# Side-chain swaps in a minibinder against phage protein Gp138

## The starting design

The target is a phage protein Gp138 N-terminal domain-containing protein from Paenibacillaceae, and the binder is a three-helix design of 64 residues.

Target: MRTDPAGGLSQLLSSFQDKLLSSLHVGFPCKVIKFDESKLTADVQPLIRTTSGDPAMLQGVPVLGQQWKIDGGTAQVYKPVLRQGDVVFVVCADQEIKNALNGSIASADTGRQHDPNDAVIVGVFGCSLSS

Starting design: SAAAAVRQMRDLVLARANQIPDLRERRRFIQEFYDLASQHPDTPPTRLMKSYLREMMAEVDRLQ

This is the structural model for those sequences.
């Protein structure tokens, strides 16, 4: 049985694993910089550093809306409204989504996966929901 | 084995790198792993990993 008490190989592999995991963007909080009501998109600043510098701002991030009804009632559409300074949660798609947003089955134009360029805003944190 | 573990990690790094369509960005991504490996002791597994990363960067350079 081989042991590695200094952990040299294990430390190398662990550091590589950590770097690989940090390169996958899944979900993170952002601050709204500007909301475009006509497009229902927002420019947002990610709030959590993963490097020593400030994270890059994301532009034109789609904001999801909601459709609800009370049982037995008529469906209601809730269009998103965001204000500068709102704290939102962003989710990055498994793959590029642009070509599918018209409702058609589509292929991605790029090989991006879990990339901030394919982020969507899924909601507003409660701290921003107070009037 | 140590070599097998390094090859497995090589394959994971390569798979992730190939998801980056911009070749300049992909090369930079691979270079970051090379720099990270250079922060570790210069042992046979580290040298093997660095040799794989150099091969990956050379391949990216051929595509540009």
């Amino acid at each position: 049985m081989r042991t590695d008490p200094a952990g040299g190989l294990s430390q190398l592999l662990s550091s590589f694993q950590d770097k690989l995991l940090s390169s996958l963007h899944v979900g993170f909080p952002c601050k709204v910089i500007k909301f475009d009501e006509s497009k229902l998109t927002a420019d947002v600043q990610p709030l959590i550093r993963t490097t020593s510098g400030d994270p890059a701002m994301l532009q034109g991030v789609p904001v999801l809306g909601q459709q609800w009804k009370i049982d037995g009632g008529t469906a209601q559409v809730y269009k998103p409204v965001l204000r500068q300074g709102d704290v939102v949660f962003v989710v990055c798609a498994d793959q590029e989504i642009k070509n599918a947003l018209n409702g058609s089955i589509a292929s991605a134009d790029t090989g991006r996966q879990h990339d901030p360029n394919d982020a969507v805003i899924v909601g507003v944190f409660g701290c921003s929901l107070s009037s | 084995s140590a070599a097998a573990a390094v090859r497995q990690m090589r394959d994971l790094v390569l798979a992730r790198a190939n998801q980056i369509p911009d070749l300049r960005e992909r090369r930079r991504f691979i270079q970051e792993f090379y720099d990270l490996a250079s922060q570790h002791p210069d042992t046979p597994p580290t040298r093997l990993m660095k040799s794989y990363l150099r091969e990956m960067m050379a391949e990216v350079d051929r595509l540009q």

All three binder helices meet a helical stretch of the target, with V13, F33, L36, A37, M49 and L53 gathered around target F16. Binder E32 forms a salt bridge with target K19, while binder R16, Q19 and P21 reach the target loop from T110 to Q113.

Every structure and outcome here is a computed prediction, with no affinity measurement behind it. Each variant is built on and compared with the working design, the best one up to that point. Swaps always refer to the binder.

## Helix 1 near target L20 and Q113

L12T replaces a leucine that only grazes target L20. Predicted binding is unchanged, and the swap is not kept. Threonine sits more snugly against target L20, but this small contact appears to count for little.

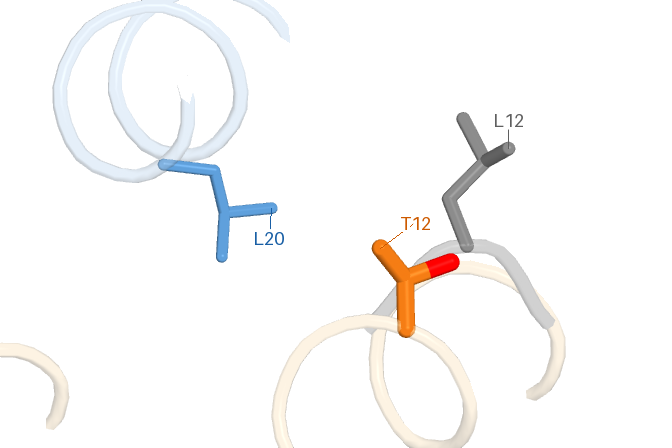
L12T beside target L20, with the old side chain in gray, the new one in orange and target residues in blue. The close-ups each come from a single predicted structure, whose polar contacts are dashed; the text follows the consensus of the predictions, so the two can differ.

Q19N shortens a glutamine that lies against target Q113 and hydrogen-bonds to it. The variant ranks about the same, so Q19 stays. Asparagine bonds to the backbone of target G111 instead, probably trading one polar contact for another of similar value.

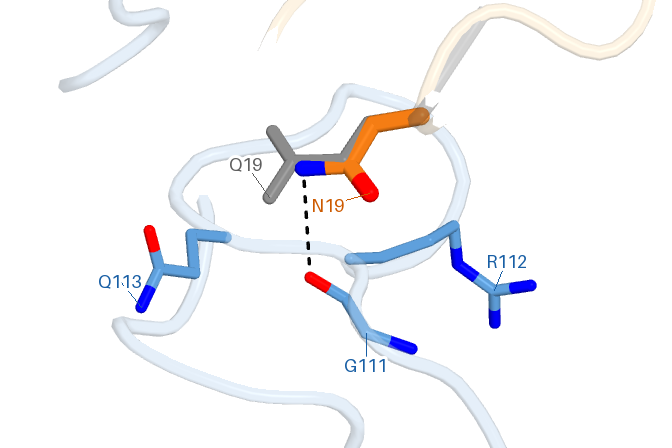
Q19N with target G111, R112 and Q113, the old binder overlaid on the new pose.

## Helix 2 along the target helix

L36F and H40E come together. The leucine touches target S15, F16 and K19, and the histidine rests on target Q11 and L12 while hydrogen-bonding to S15. Predicted affinity decreases, and both swaps are dropped. The phenylalanine misses target K19, while the glutamate loses the hydrogen bond and only brushes target Q11 and L12. Either loss could be responsible.

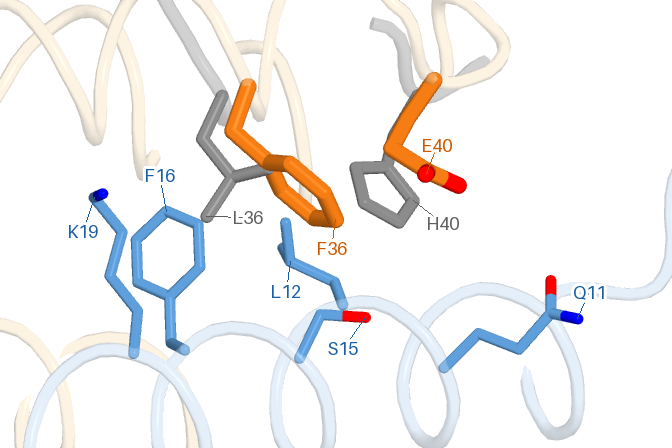
L36F and H40E with target Q11, L12, S15, F16 and K19.

F29I and F33M remove two aromatic rings, the first lying on target S23 and the second on target F16, K19 and L20. The modelled interaction gets stronger, and this variant becomes the working design. Isoleucine hardly reaches target S23, while methionine keeps all three of its predecessor's partners. Elsewhere, binder Q19 now bonds to target Q113 backbone to backbone, and binder E25 gains a hydrogen bond to target H25, though it also nears the like-charged target D115. Slimmer side chains may let the binder settle differently, but this comparison cannot divide the credit.

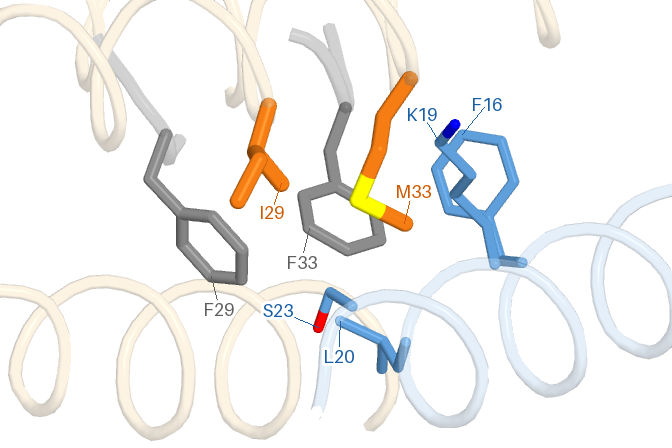
F29I and F33M with target F16, K19, L20 and S23.

## Around target L20 and F16

R16S shortens an arginine that lies across target L20 and L24 and hydrogen-bonds to the side chain of target S23 and the backbones of S23 and Q113. Predicted binding is greatly reduced, so arginine stays. Serine makes only a glancing contact with target L20, and binder Q19 loses its hold on target Q113. It is probably far too short to bridge the target's helix and loop.

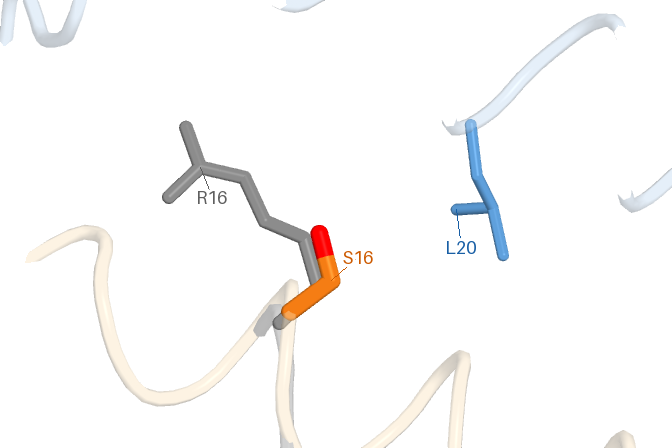
R16S with target L20, the old binder overlaid on the new pose.

L12D and E25L change a leucine at the fringe of target L20 and the glutamate that bonds to target H25 near D115. The variant ranks far worse and is set aside. Aspartate still only grazes target L20, and the new leucine has no stable partner. The lost hydrogen bond or a charge placed beside a hydrophobic residue could explain the drop, and relieving the like-charge pairing is not enough to offset it.

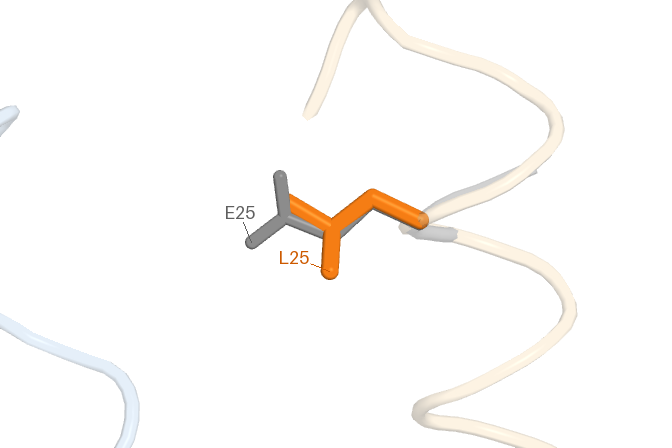
E25L, with the old binder overlaid on the new pose and no target residue near enough to draw.

L53A trims a helix 3 leucine that touches target F16. Predicted affinity decreases sharply, and leucine is retained. The variant cannot be placed on the target with confidence, so its contacts are unknown. Alanine may leave a cavity beside target F16 or loosen the binder's own core.

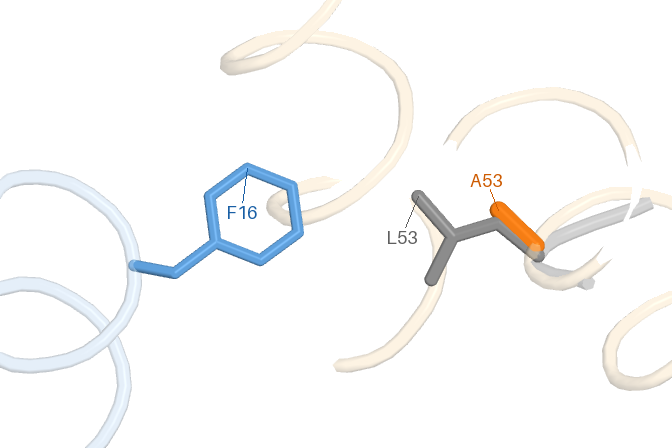
L53A with target F16, the variant overlaid on the earlier design's pose.

M33Y puts a phenol ring in place of the methionine that contacts target F16, K19 and L20. This variant is predicted to bind much more weakly and is discarded. Tyrosine reaches the same three residues, but the backbone bond from binder Q19 to target Q113 disappears, as do the contacts of binder P21 with target R112 and binder E25 with target H25. A rigid ring here may shift the binder away from the target's loops.

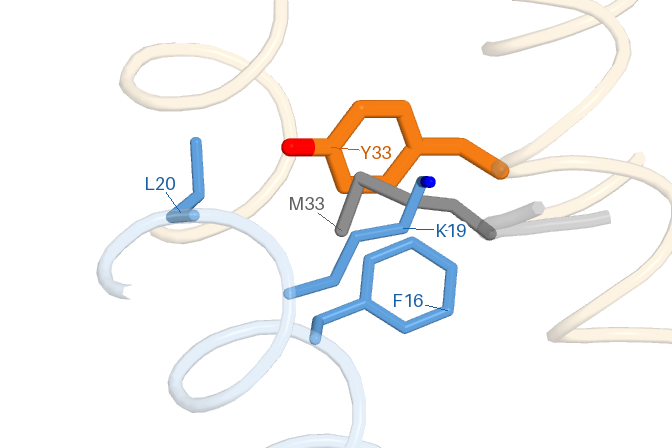
M33Y with target F16, K19 and L20.

## The target T51 loop and the target helix

R28E reverses the charge of a residue that just reaches target T51. Predicted binding is improved, and E28 joins the working design. Glutamate lies against target T51 and hydrogen-bonds to it. A carboxylate is a good acceptor for a threonine hydroxyl, which may explain the gain.

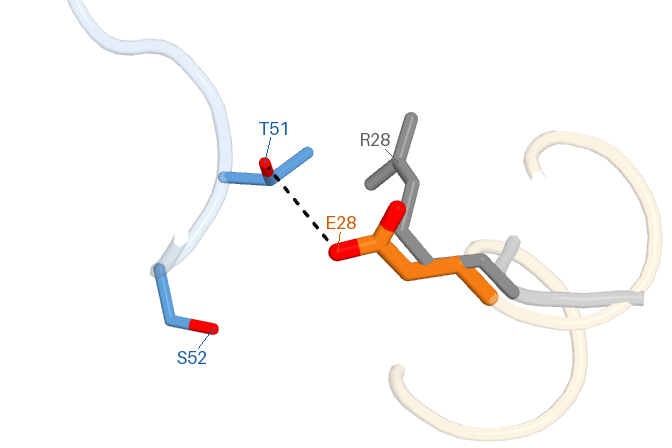
R28E with target T51 and S52.

R16Y substitutes an aromatic residue for the arginine that links target L20, S23, L24 and Q113. The modelled interaction gets much weaker, and the swap is rejected. Tyrosine touches target L20 and S23 but reproduces none of the hydrogen bonds. Bulk alone seems unable to replace arginine's reach and multiple donors.

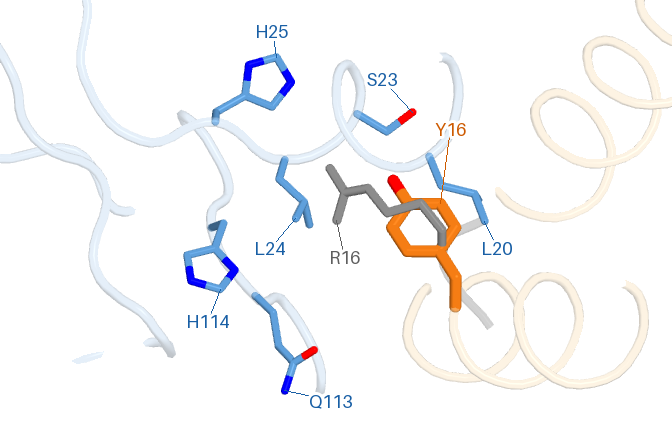
R16Y with target L20, S23, L24, H25, Q113 and H114.

A5S adds a hydroxyl to an alanine in faint contact with target L9 and L13. Predicted affinity holds about level, and alanine remains. Serine makes the same faint contacts, which suggests a peripheral position.

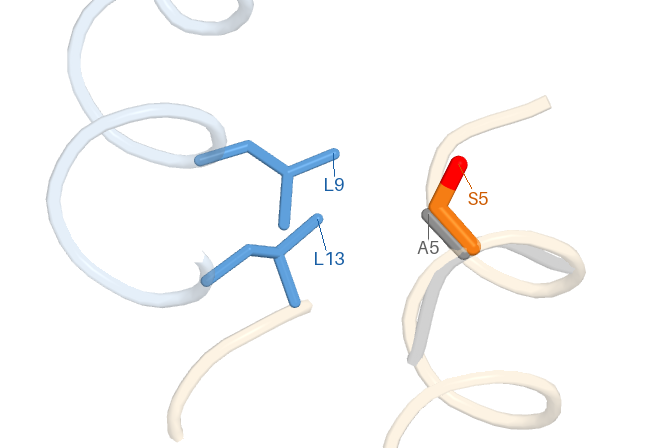
A5S with target L9 and L13.

L12Y and A37Y enlarge the leucine skimming target L20 and an alanine that sits against target F16. The variant ranks much worse, and neither swap is carried forward. No reliable binding arrangement emerges. Crowding is plausible where tyrosine replaces a closely fitted alanine, although the swaps are not tested separately.

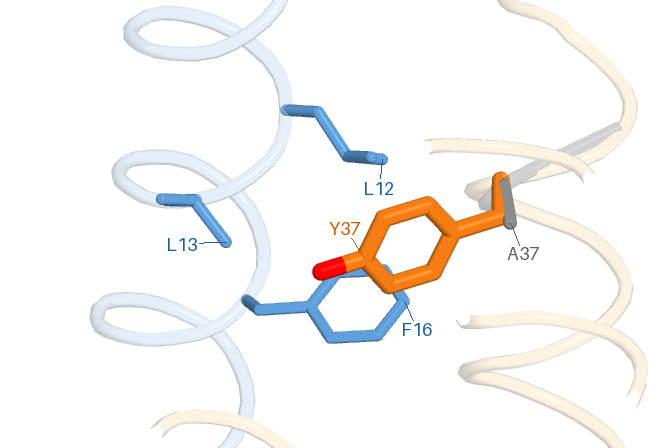
A37Y with target L12, L13 and F16, the variant overlaid on the earlier design's pose.

## Helix 2 and its flanking loops

M33F and H40F replace the methionine on target F16, K19 and L20 and the histidine that touches target Q11 and L12 and bonds to S15. Predicted binding is reduced, leaving the working design as it is. Both rings keep their predecessors' neighbours, but the hydrogen bond to target S15 is gone. Binder V13 also moves from target L20 to F16, and binder P21 leaves target D115, suggesting a shifted fit.

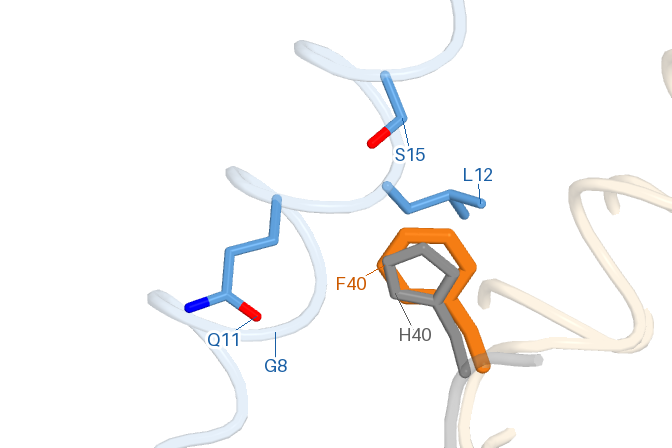
H40F with target G8, Q11, L12 and S15.

M33F alone restores the original phenylalanine at the site touching target F16, K19 and L20. Predicted affinity decreases steeply, so methionine stays. The ring has the same partners, but binder V13 and P21 shift as before and binder E25 loses its bond to target H25. With I29 present, flexible methionine appears to fit better than either aromatic residue. The milder loss in the preceding variant hints that H40F partly compensates.

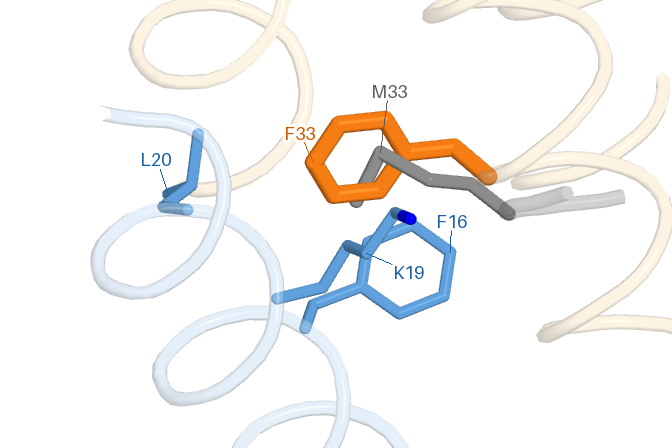
M33F with target F16, K19 and L20.

P21Y replaces a loop proline that rests against target R112 and D115. The variant is predicted to bind more tightly and becomes the working design. Tyrosine lies along target T110 and R112, and its backbone hydrogen-bonds to target D115, while binder E25 no longer sits close to that aspartate. Unlike proline, tyrosine has a backbone NH to donate, so the gain may come from the main chain as well as the ring.

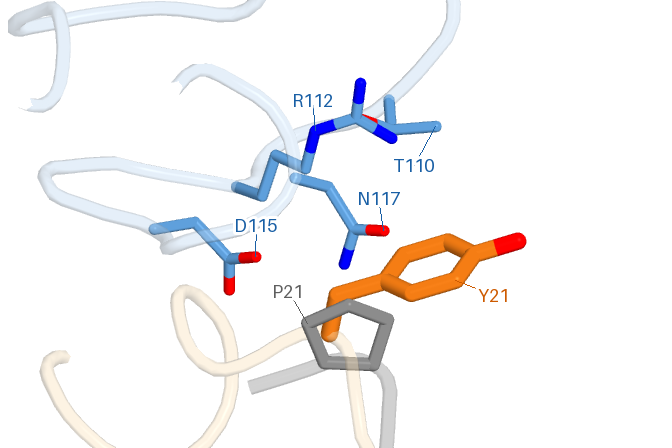
P21Y with target T110, R112, D115 and N117.

R16D places a short acid where arginine spans target L20 and L24 and bonds to target S23 and Q113. Predicted binding is strongly reduced, and arginine is kept. Aspartate retains contact with target L20 and a hydrogen bond to S23, but loses L24 and both backbone bonds. Its carboxylate cannot donate to backbone carbonyls, a likely reason for the loss.

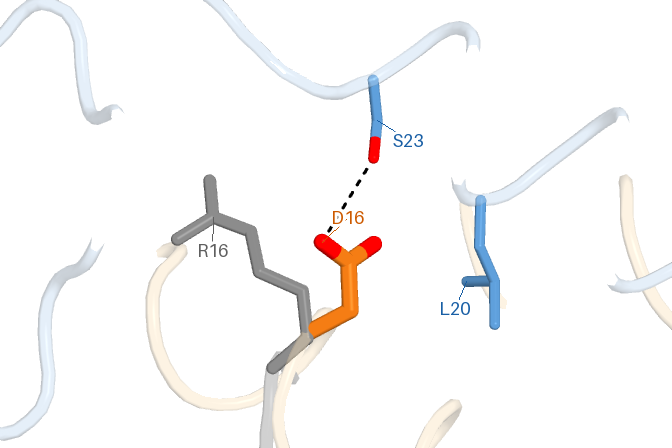
R16D with target L20 and S23, the old binder overlaid on the new pose.

## The final design and its interface

The best design overall carries P21Y, R28E, F29I and F33M. It ranks far better than the start, and its interface is predicted with confidence.

Final design: SAAAAVRQMRDLVLARANQIYDLRERREIIQEMYDLASQHPDTPPTRLMKSYLREMMAEVDRLQ

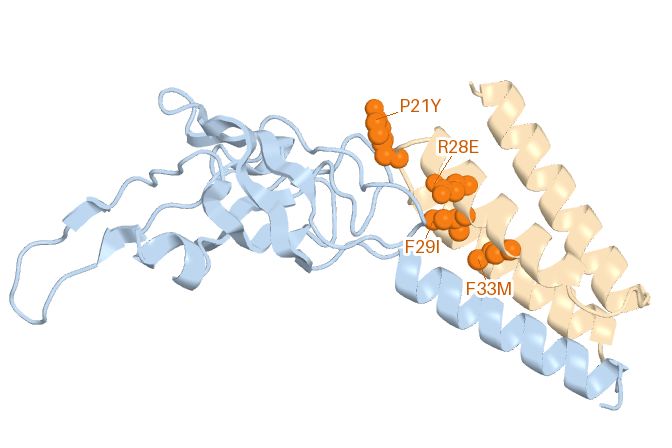
The final complex, with the target in pale blue, the binder in pale orange and side chains that differ from the start as orange spheres.

The predictions favor hydrophobic cover over the target's helix, combined with hydrogen bonds to its loops. Binder M9, M33, L36, M49 and L53 surround target F16, with flexible methionine preferred at 33 and a full-sized leucine at 53. Binder position 16 calls for arginine, whose long chain covers target L20 and L24 while it bonds to target S23 and Q113.

At the edges, the predictions favor tyrosine at binder position 21, against the target loop from T110 to D115, and glutamate at 28, although its bond to target T51 is not evident in the final model. Binder E25 and E32 pair with target H25 and K19, respectively, but neither is tested alone. Binder positions 5, 12 and 19 tolerate the modest swaps to serine, threonine and asparagine, respectively.

The changes to avoid are replacing binder R16, shrinking L53 and putting an aromatic ring at 33. The pairs L36F with H40E, L12D with E25L, and L12Y with A37Y are also predicted to weaken binding, though the share of each swap is unresolved.